User: The target is a class IV aminotransferase from Actinomycetes, possibly just one domain: MASRELNGHPVTAGELQTLALTNYGHFTTMRARHGRVRGLALHLRRLTDDSRTLFHADLDPDRVRALARRLAPVTTPDVVLRVTVFDPALDLGRLAADAHPAVLVTCLL

The starting design is a 63-residue minibinder: MEIDEDAPPSVRRIARQLAERYDNVEKVTIKPIELEDFTIYEIVFKFKDDPDSESGVFLAERR

In silico complex, binder last:
């Protein structure tokens, strides 16, 4: 059972290492109870605003919602989710290059 | 709004700019994570009316 997915697929250790070593991105942490998140629209808006600011990229909030639902379906009583947006191919020496950010969803209990 | 003062001016400026896009940020914390060639700053926003949520940004600066 996956507790961490990058773009909807189980994340690899190598991809997590890339996040740790390039570490340019943004996140939101939210609590989901029975598939519901208080202030979900605000969380999604912050993610889209931050992706535009940091990556000049248009993050689709409906796609993010679907990705989060994969790890916190309505049958889940209480979990903390963290949505992290980063570019797994980003080189810190080339921050001006066209970014292709990915969406990592992590279930934190 | 309270902003952690221990970070470099460039990081604090970015943190303030990002926080000011929202009207309910209560506190901004900035945690440095030191690596060999970089310092990574975790910038976390806490909101007045929602203690269960956080937002944030990771930024790297070359040393």
């Amino acid at each position: 059972m996956a507790s961490r997915e990058l773009n909807g697929h189980p994340v690899t250790a190598g991809e997590l290492q890339t996040l740790a070593l390039t570490n340019y991105g943004h996140f939101t942490t939210m609590r989901a109870r029975h598939g519901r998140v208080r202030g979900l629209a605000l969380h999604l808006r912050r993610l889209t605003d931050d992706s535009r600011t940091l990556f000049h990229a248009d993050l689709d909030p409906d796609r993010v919602r679907a990705l989060a639902r994969r790890l916190a379906p309505v049958t889940t009583p209480d979990v903390v989710l963290r949505v992290t947006v980063f570019d797994p191919a980003l080189d810190l020496g080339r921050l001006a290059a066209d970014a292709h950010p990915a969406v990592l969803v992590t279930c934190l209990l | 709004m309270e902003i952690d003062e221990d970070a470099p001016p460039s990081v604090r400026r970015i943190a303030r700019q990002l926080a000011e896009r929202y009207d309910n940020v209560e506190k901004v914390t900035i945690k440095p994570i030191e690596l060999e060639d970089f310092t990574i700053y975790e910038i976390v926003f806490k909101f007045k009316d929602d203690p269960d949520s956080e937002s944030g940004v990771f930024l790297a600066e070359r040393r």

What is the site like?

Model: It includes a target strand, G25 to T29, the loop before it, and a helix bearing R46, D49 and D50. All structures and outcomes here are computed; no binder has been made or tested.

User: What does I40L+R62Q do to the binder?

Model: Strand residue I40 and loop residue R62 have no assignable contacts, since the start has no reliable placement. The variant comes out behind in the prediction and is also unplaced, so contacts cannot explain it.

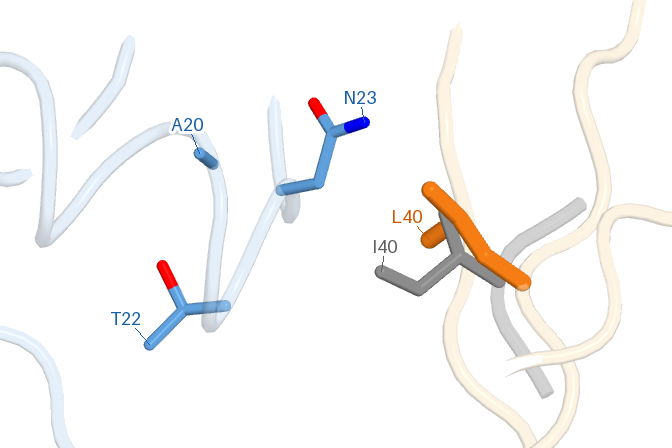
I40L near target A20, T22 and N23, with old side chains gray, new ones orange and target residues blue throughout the close-ups. Only one of the repeated predictions is pictured each time, with dashes for its possible hydrogen bonds; the text goes by what most predictions agree on, which may be fewer bonds.

User: And R21Y+V44T+A60V?

Model: R21 is helical and the others lie on strands, all without known partners. These mutations are predicted to be damaging together, and the placement stays uncertain.

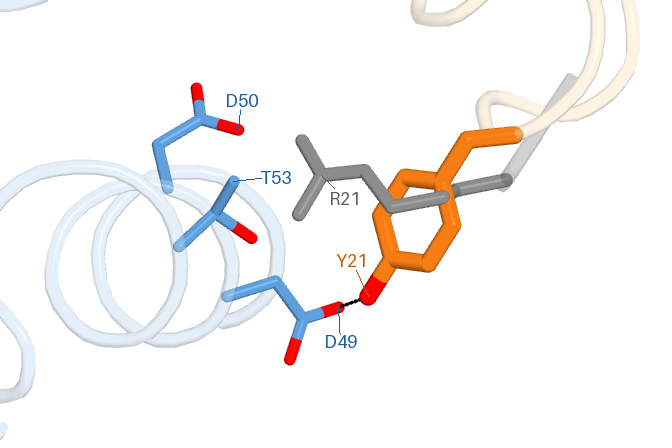
R21Y near target D49, D50 and T53.

User: What about F38L+F58Y+L59E?

Model: These alter a loop and the third strand, again without established contacts. The variant comes out behind in the prediction, with no dependable pose to interpret.

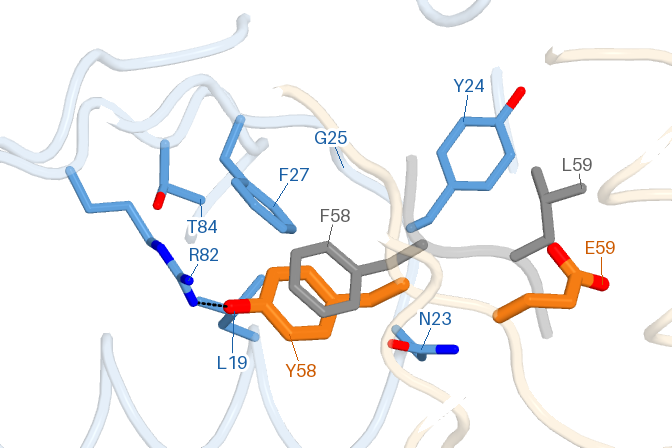
F58Y+L59E near target N23, Y24, G25 and F27.

User: How does L18V fare?

Model: L18, in the helix, has no known partner either. The mutation is predicted to be strongly advantageous, and this becomes the working design, now with a credible pose. V18 only grazes target D50, so the smaller side chain may help indirectly, by letting the helix settle.

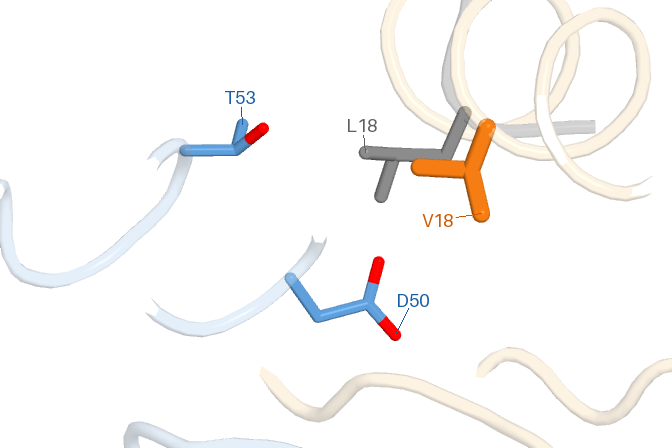
L18V near target D50 and T53.

User: What happens with Y22M?

Model: Loop residue Y22 lies against target R46 and D50, hydrogen-bonding to the latter. The prediction puts the variant behind. Methionine keeps only the R46 contact, and binder S55 loses its hydrogen bonds, suggesting that tyrosine helps organize this patch.

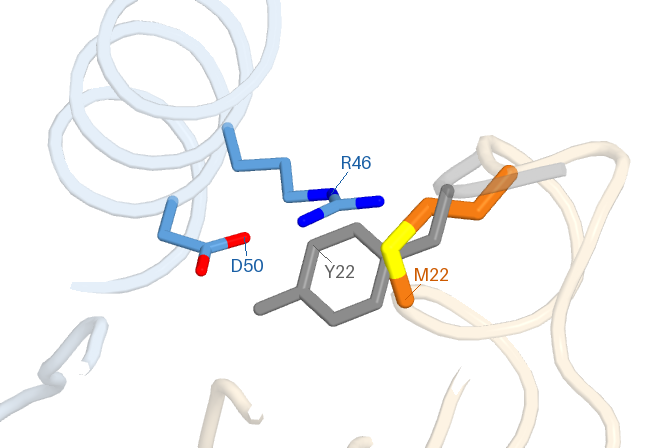
Y22M near target R46 and D50.

User: And S55W?

Model: S55, on the third strand, hydrogen-bonds to target T28 and R46. Tryptophan is predicted to be severely damaging. The pose becomes unreliable, probably because the large ring cannot fit there.

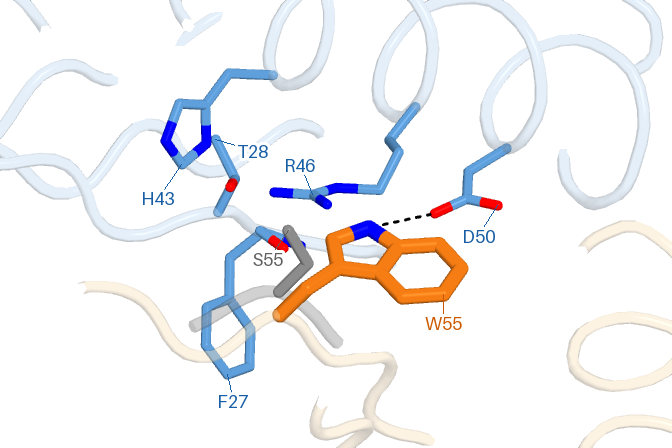
S55W near target T28, H43 and R46.

User: What about I40S?

Model: I40 rests against target N23. This variant comes out ahead in the prediction and becomes the working design. Serine adds hydrogen bonds to N23, including its backbone, so a small polar group seems to suit this loop.

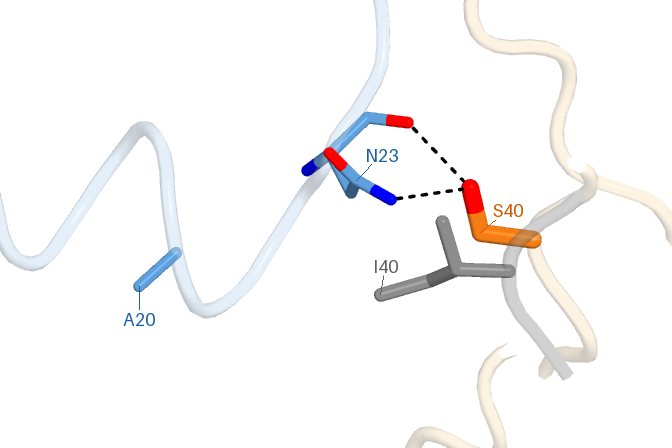
I40S near target A20 and N23.

User: How about F38S+V44I+F58N?

Model: F38 touches target L92 and V44 touches F27, while F58 covers N23 through F27 and pairs backbones with G25. The combination is predicted to be tolerated, with no clear gain, and is not kept. S38 makes little contact, I44 still meets F27, and N58 keeps the pairing but packs only on N23. A new hydrogen bond from binder R21 to target T53 may partly compensate.

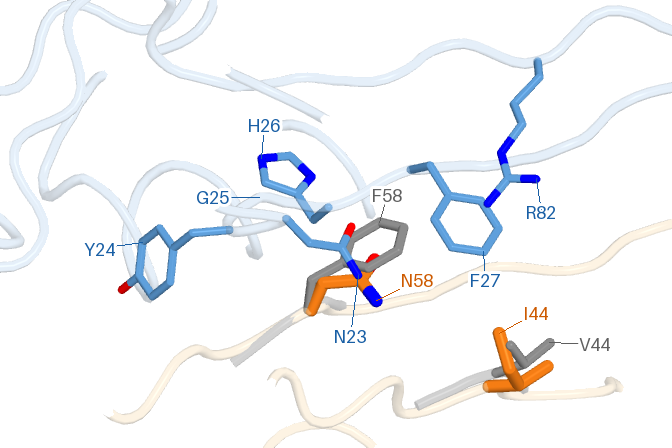
F58N+V44I near target N23, G25 and F27.

User: What does R21N+A60R do?

Model: R21 forms salt bridges with target D49 and D50, and A60 touches L92. The pair is predicted to be advantageous and joins the working design. N21 hydrogen-bonds to target D50, T53 and the D49 backbone. R60 bonds to the target's L21 backbone and pairs backbones with N23, while binder F58 gains L19 and T84. Extended strand pairing may help, though neither mutation is isolated.

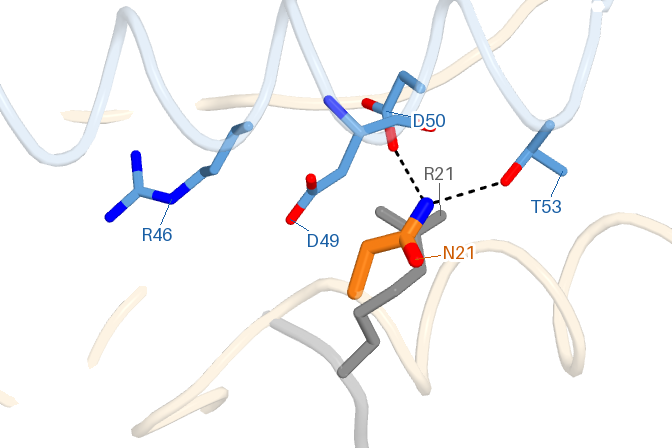
R21N near target D49, D50 and T53.

User: And S55D?

Model: Serine still bonds to target T28 and R46. Aspartate is predicted to be tolerated, scarcely changing anything, and is left out. It keeps a T28 bond and forms a salt bridge with R46, but repulsion from nearby target D50 may cancel the benefit.

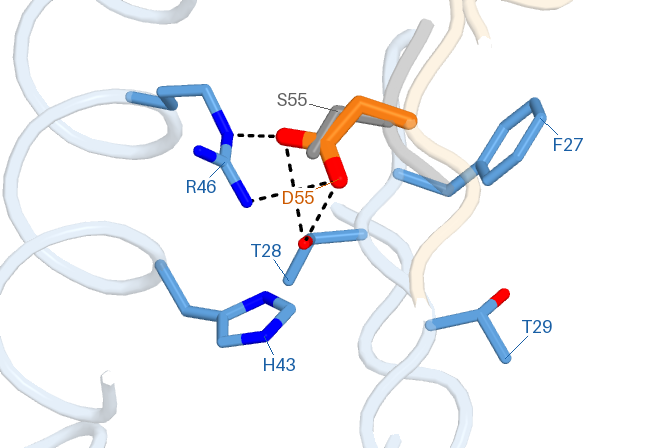
S55D near target T28, H43 and R46.

User: What about F47V?

Model: F47, on the second strand, lies against target R46. Valine comes out behind in the prediction. It hardly reaches R46, and binder E54 loses a backbone bond to T28. An aromatic face probably supports the arginine better.

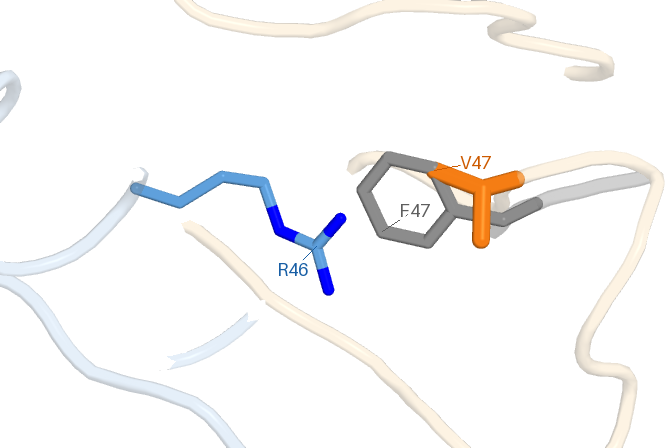
F47V near target R46.

User: How does I14H fare?

Model: Helix residue I14 packs against target L54. The mutation is predicted to be damaging. Histidine finds no lasting partner, and binder N21 loses its hold on target D49 and D50. The leucine likely prefers a nonpolar neighbor.

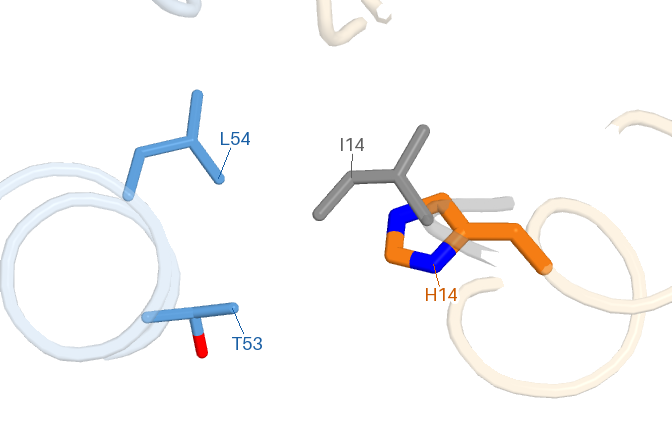
I14H near target T53 and L54.

User: And S55F?

Model: This replaces the serine bonded to target T28 and R46. The variant falls far behind in the prediction. The ring touches T28, R46 and D50 of the target but supplies neither hydrogen bond, and its bulk probably crowds this polar spot.

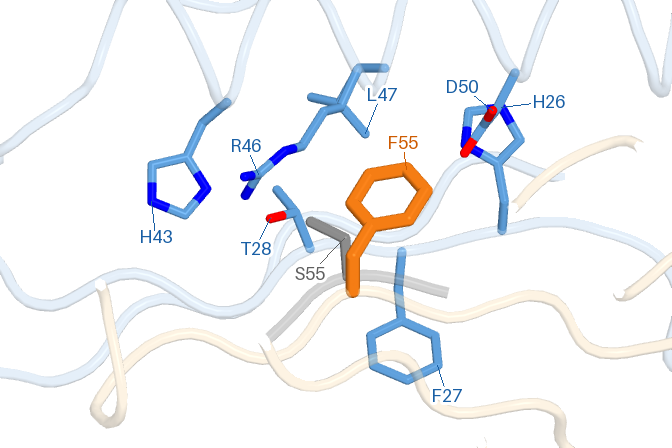
S55F near target T28, R46 and D50.

User: What happens with E54L?

Model: Binder E54 bonds through its backbone to target T28 and T29. Leucine is predicted to be tolerated, about level with the working design, which stays unchanged. Those bonds survive, so the side chain seems secondary, although binder S55 loses its bond to R46.

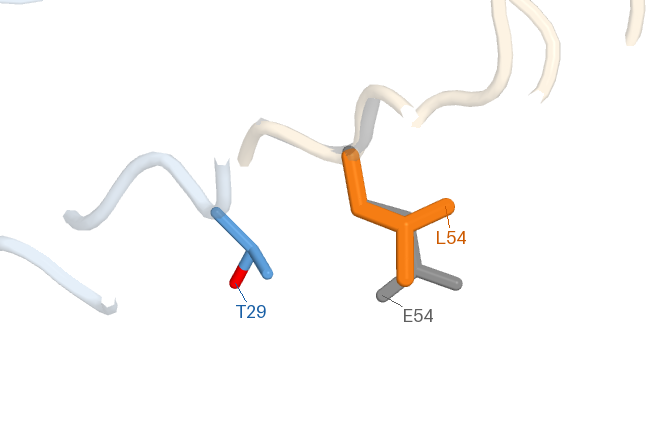
E54L near target T29.

User: What about F38H+G56N+F58N?

Model: F38 brushes target A20, L21 and N23, G56 pairs backbones with F27, and F58 spans L19, N23 through F27, and T84. Together the mutations are predicted to be heavily damaging. H38 bonds to the target's T22 backbone and the strand pairing persists, but N58 packs only on N23, and binder N21 loses its hydrogen bonds. Since F58N appears in an earlier tolerated variant, it cannot simply take the blame; crowding from N56 may contribute.

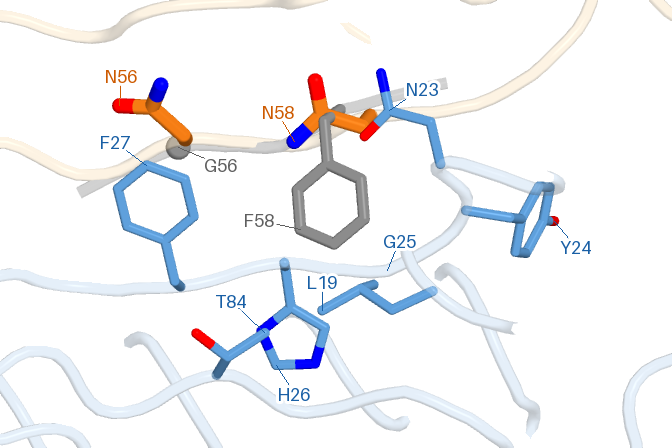
F58N+G56N near target L19, G25, F27 and T84.

User: And E42Q+S53A+E54R?

Model: E42 touches target F27 and forms a salt bridge with R82, S53 hydrogen-bonds to H43 and R46, and E54 backbone-bonds to T28 and T29. The variant comes out ahead in the prediction and becomes the working design. R54 retains the backbone bonds, but Q42 and A53 make only faint contact, and binder N21 loses its hydrogen bonds. Binder V44 meets target F27 and binder D50 meets target R38, yet the contacts do not clearly explain the gain.

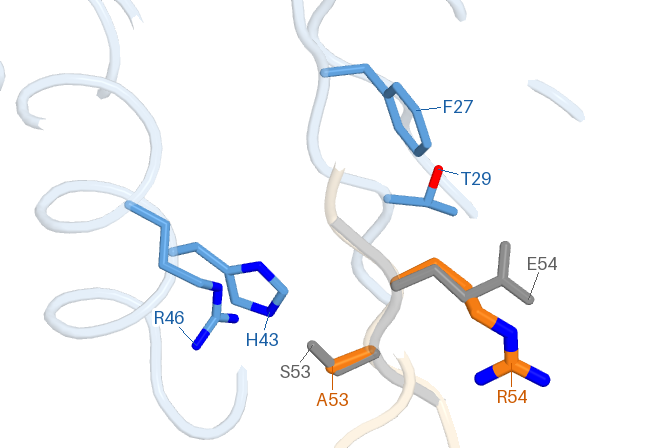
E54R+S53A near target T29, H43 and R46.

User: How about Y22M+R60T?

Model: Y22 engages target R46 and D50, while R60 bonds to the L21 and N23 backbones. The prediction places this variant far behind. M22 again loses target D50. T60 keeps the N23 pairing and trades L21 for T22, while binder S40 loses its N23 bond. Y22M is unfavorable alone, so the share due to R60T is uncertain.

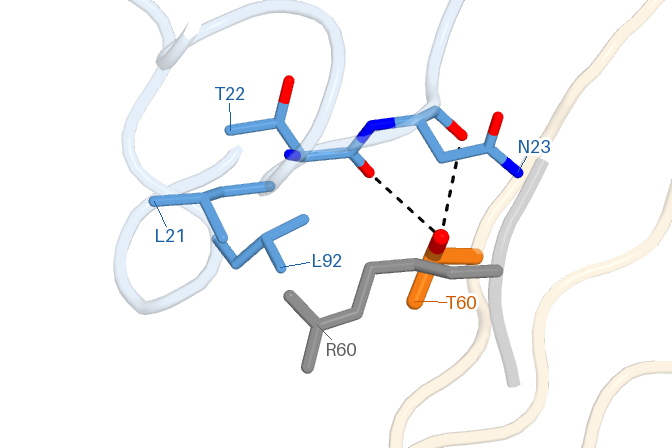
R60T near target L21, T22, N23 and L92.

User: Which design is best overall, and what does this target want?

Model: The best carries L18V+R21N+I40S+E42Q+S53A+E54R+A60R and comes out far ahead of the start in the prediction, with a confidently modelled interface: MEIDEDAPPSVRRIARQVAENYDNVEKVTIKPIELEDFTSYQIVFKFKDDPDARSGVFLRERR

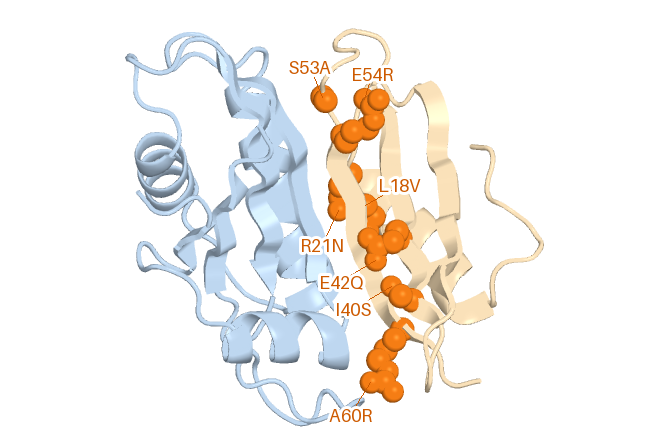
The final complex, with the target pale blue, the binder pale orange and side chains differing from the start as orange spheres.

The predictions favor a binder strand, positions 54 to 60, pairing backbones with target T29, F27, G25 and N23. Along it they favor a small polar residue at 55, facing T28 and R46, while the side chain at 54 can vary. G56 and the broadly packed F58 belong to the best design, though neither is varied alone.

Around that strand, they favor valine over leucine at binder position 18, serine at 40 for target N23, and nonpolar I14 against target L54. Aromatic Y22 and F47 suit target R46, with tyrosine also bonding to target D50. N21 and R60 are supported only as a pair. The main things to avoid are bulky rings at 55, histidine at 14, and loss of the aromatic side chains at 22 and 47.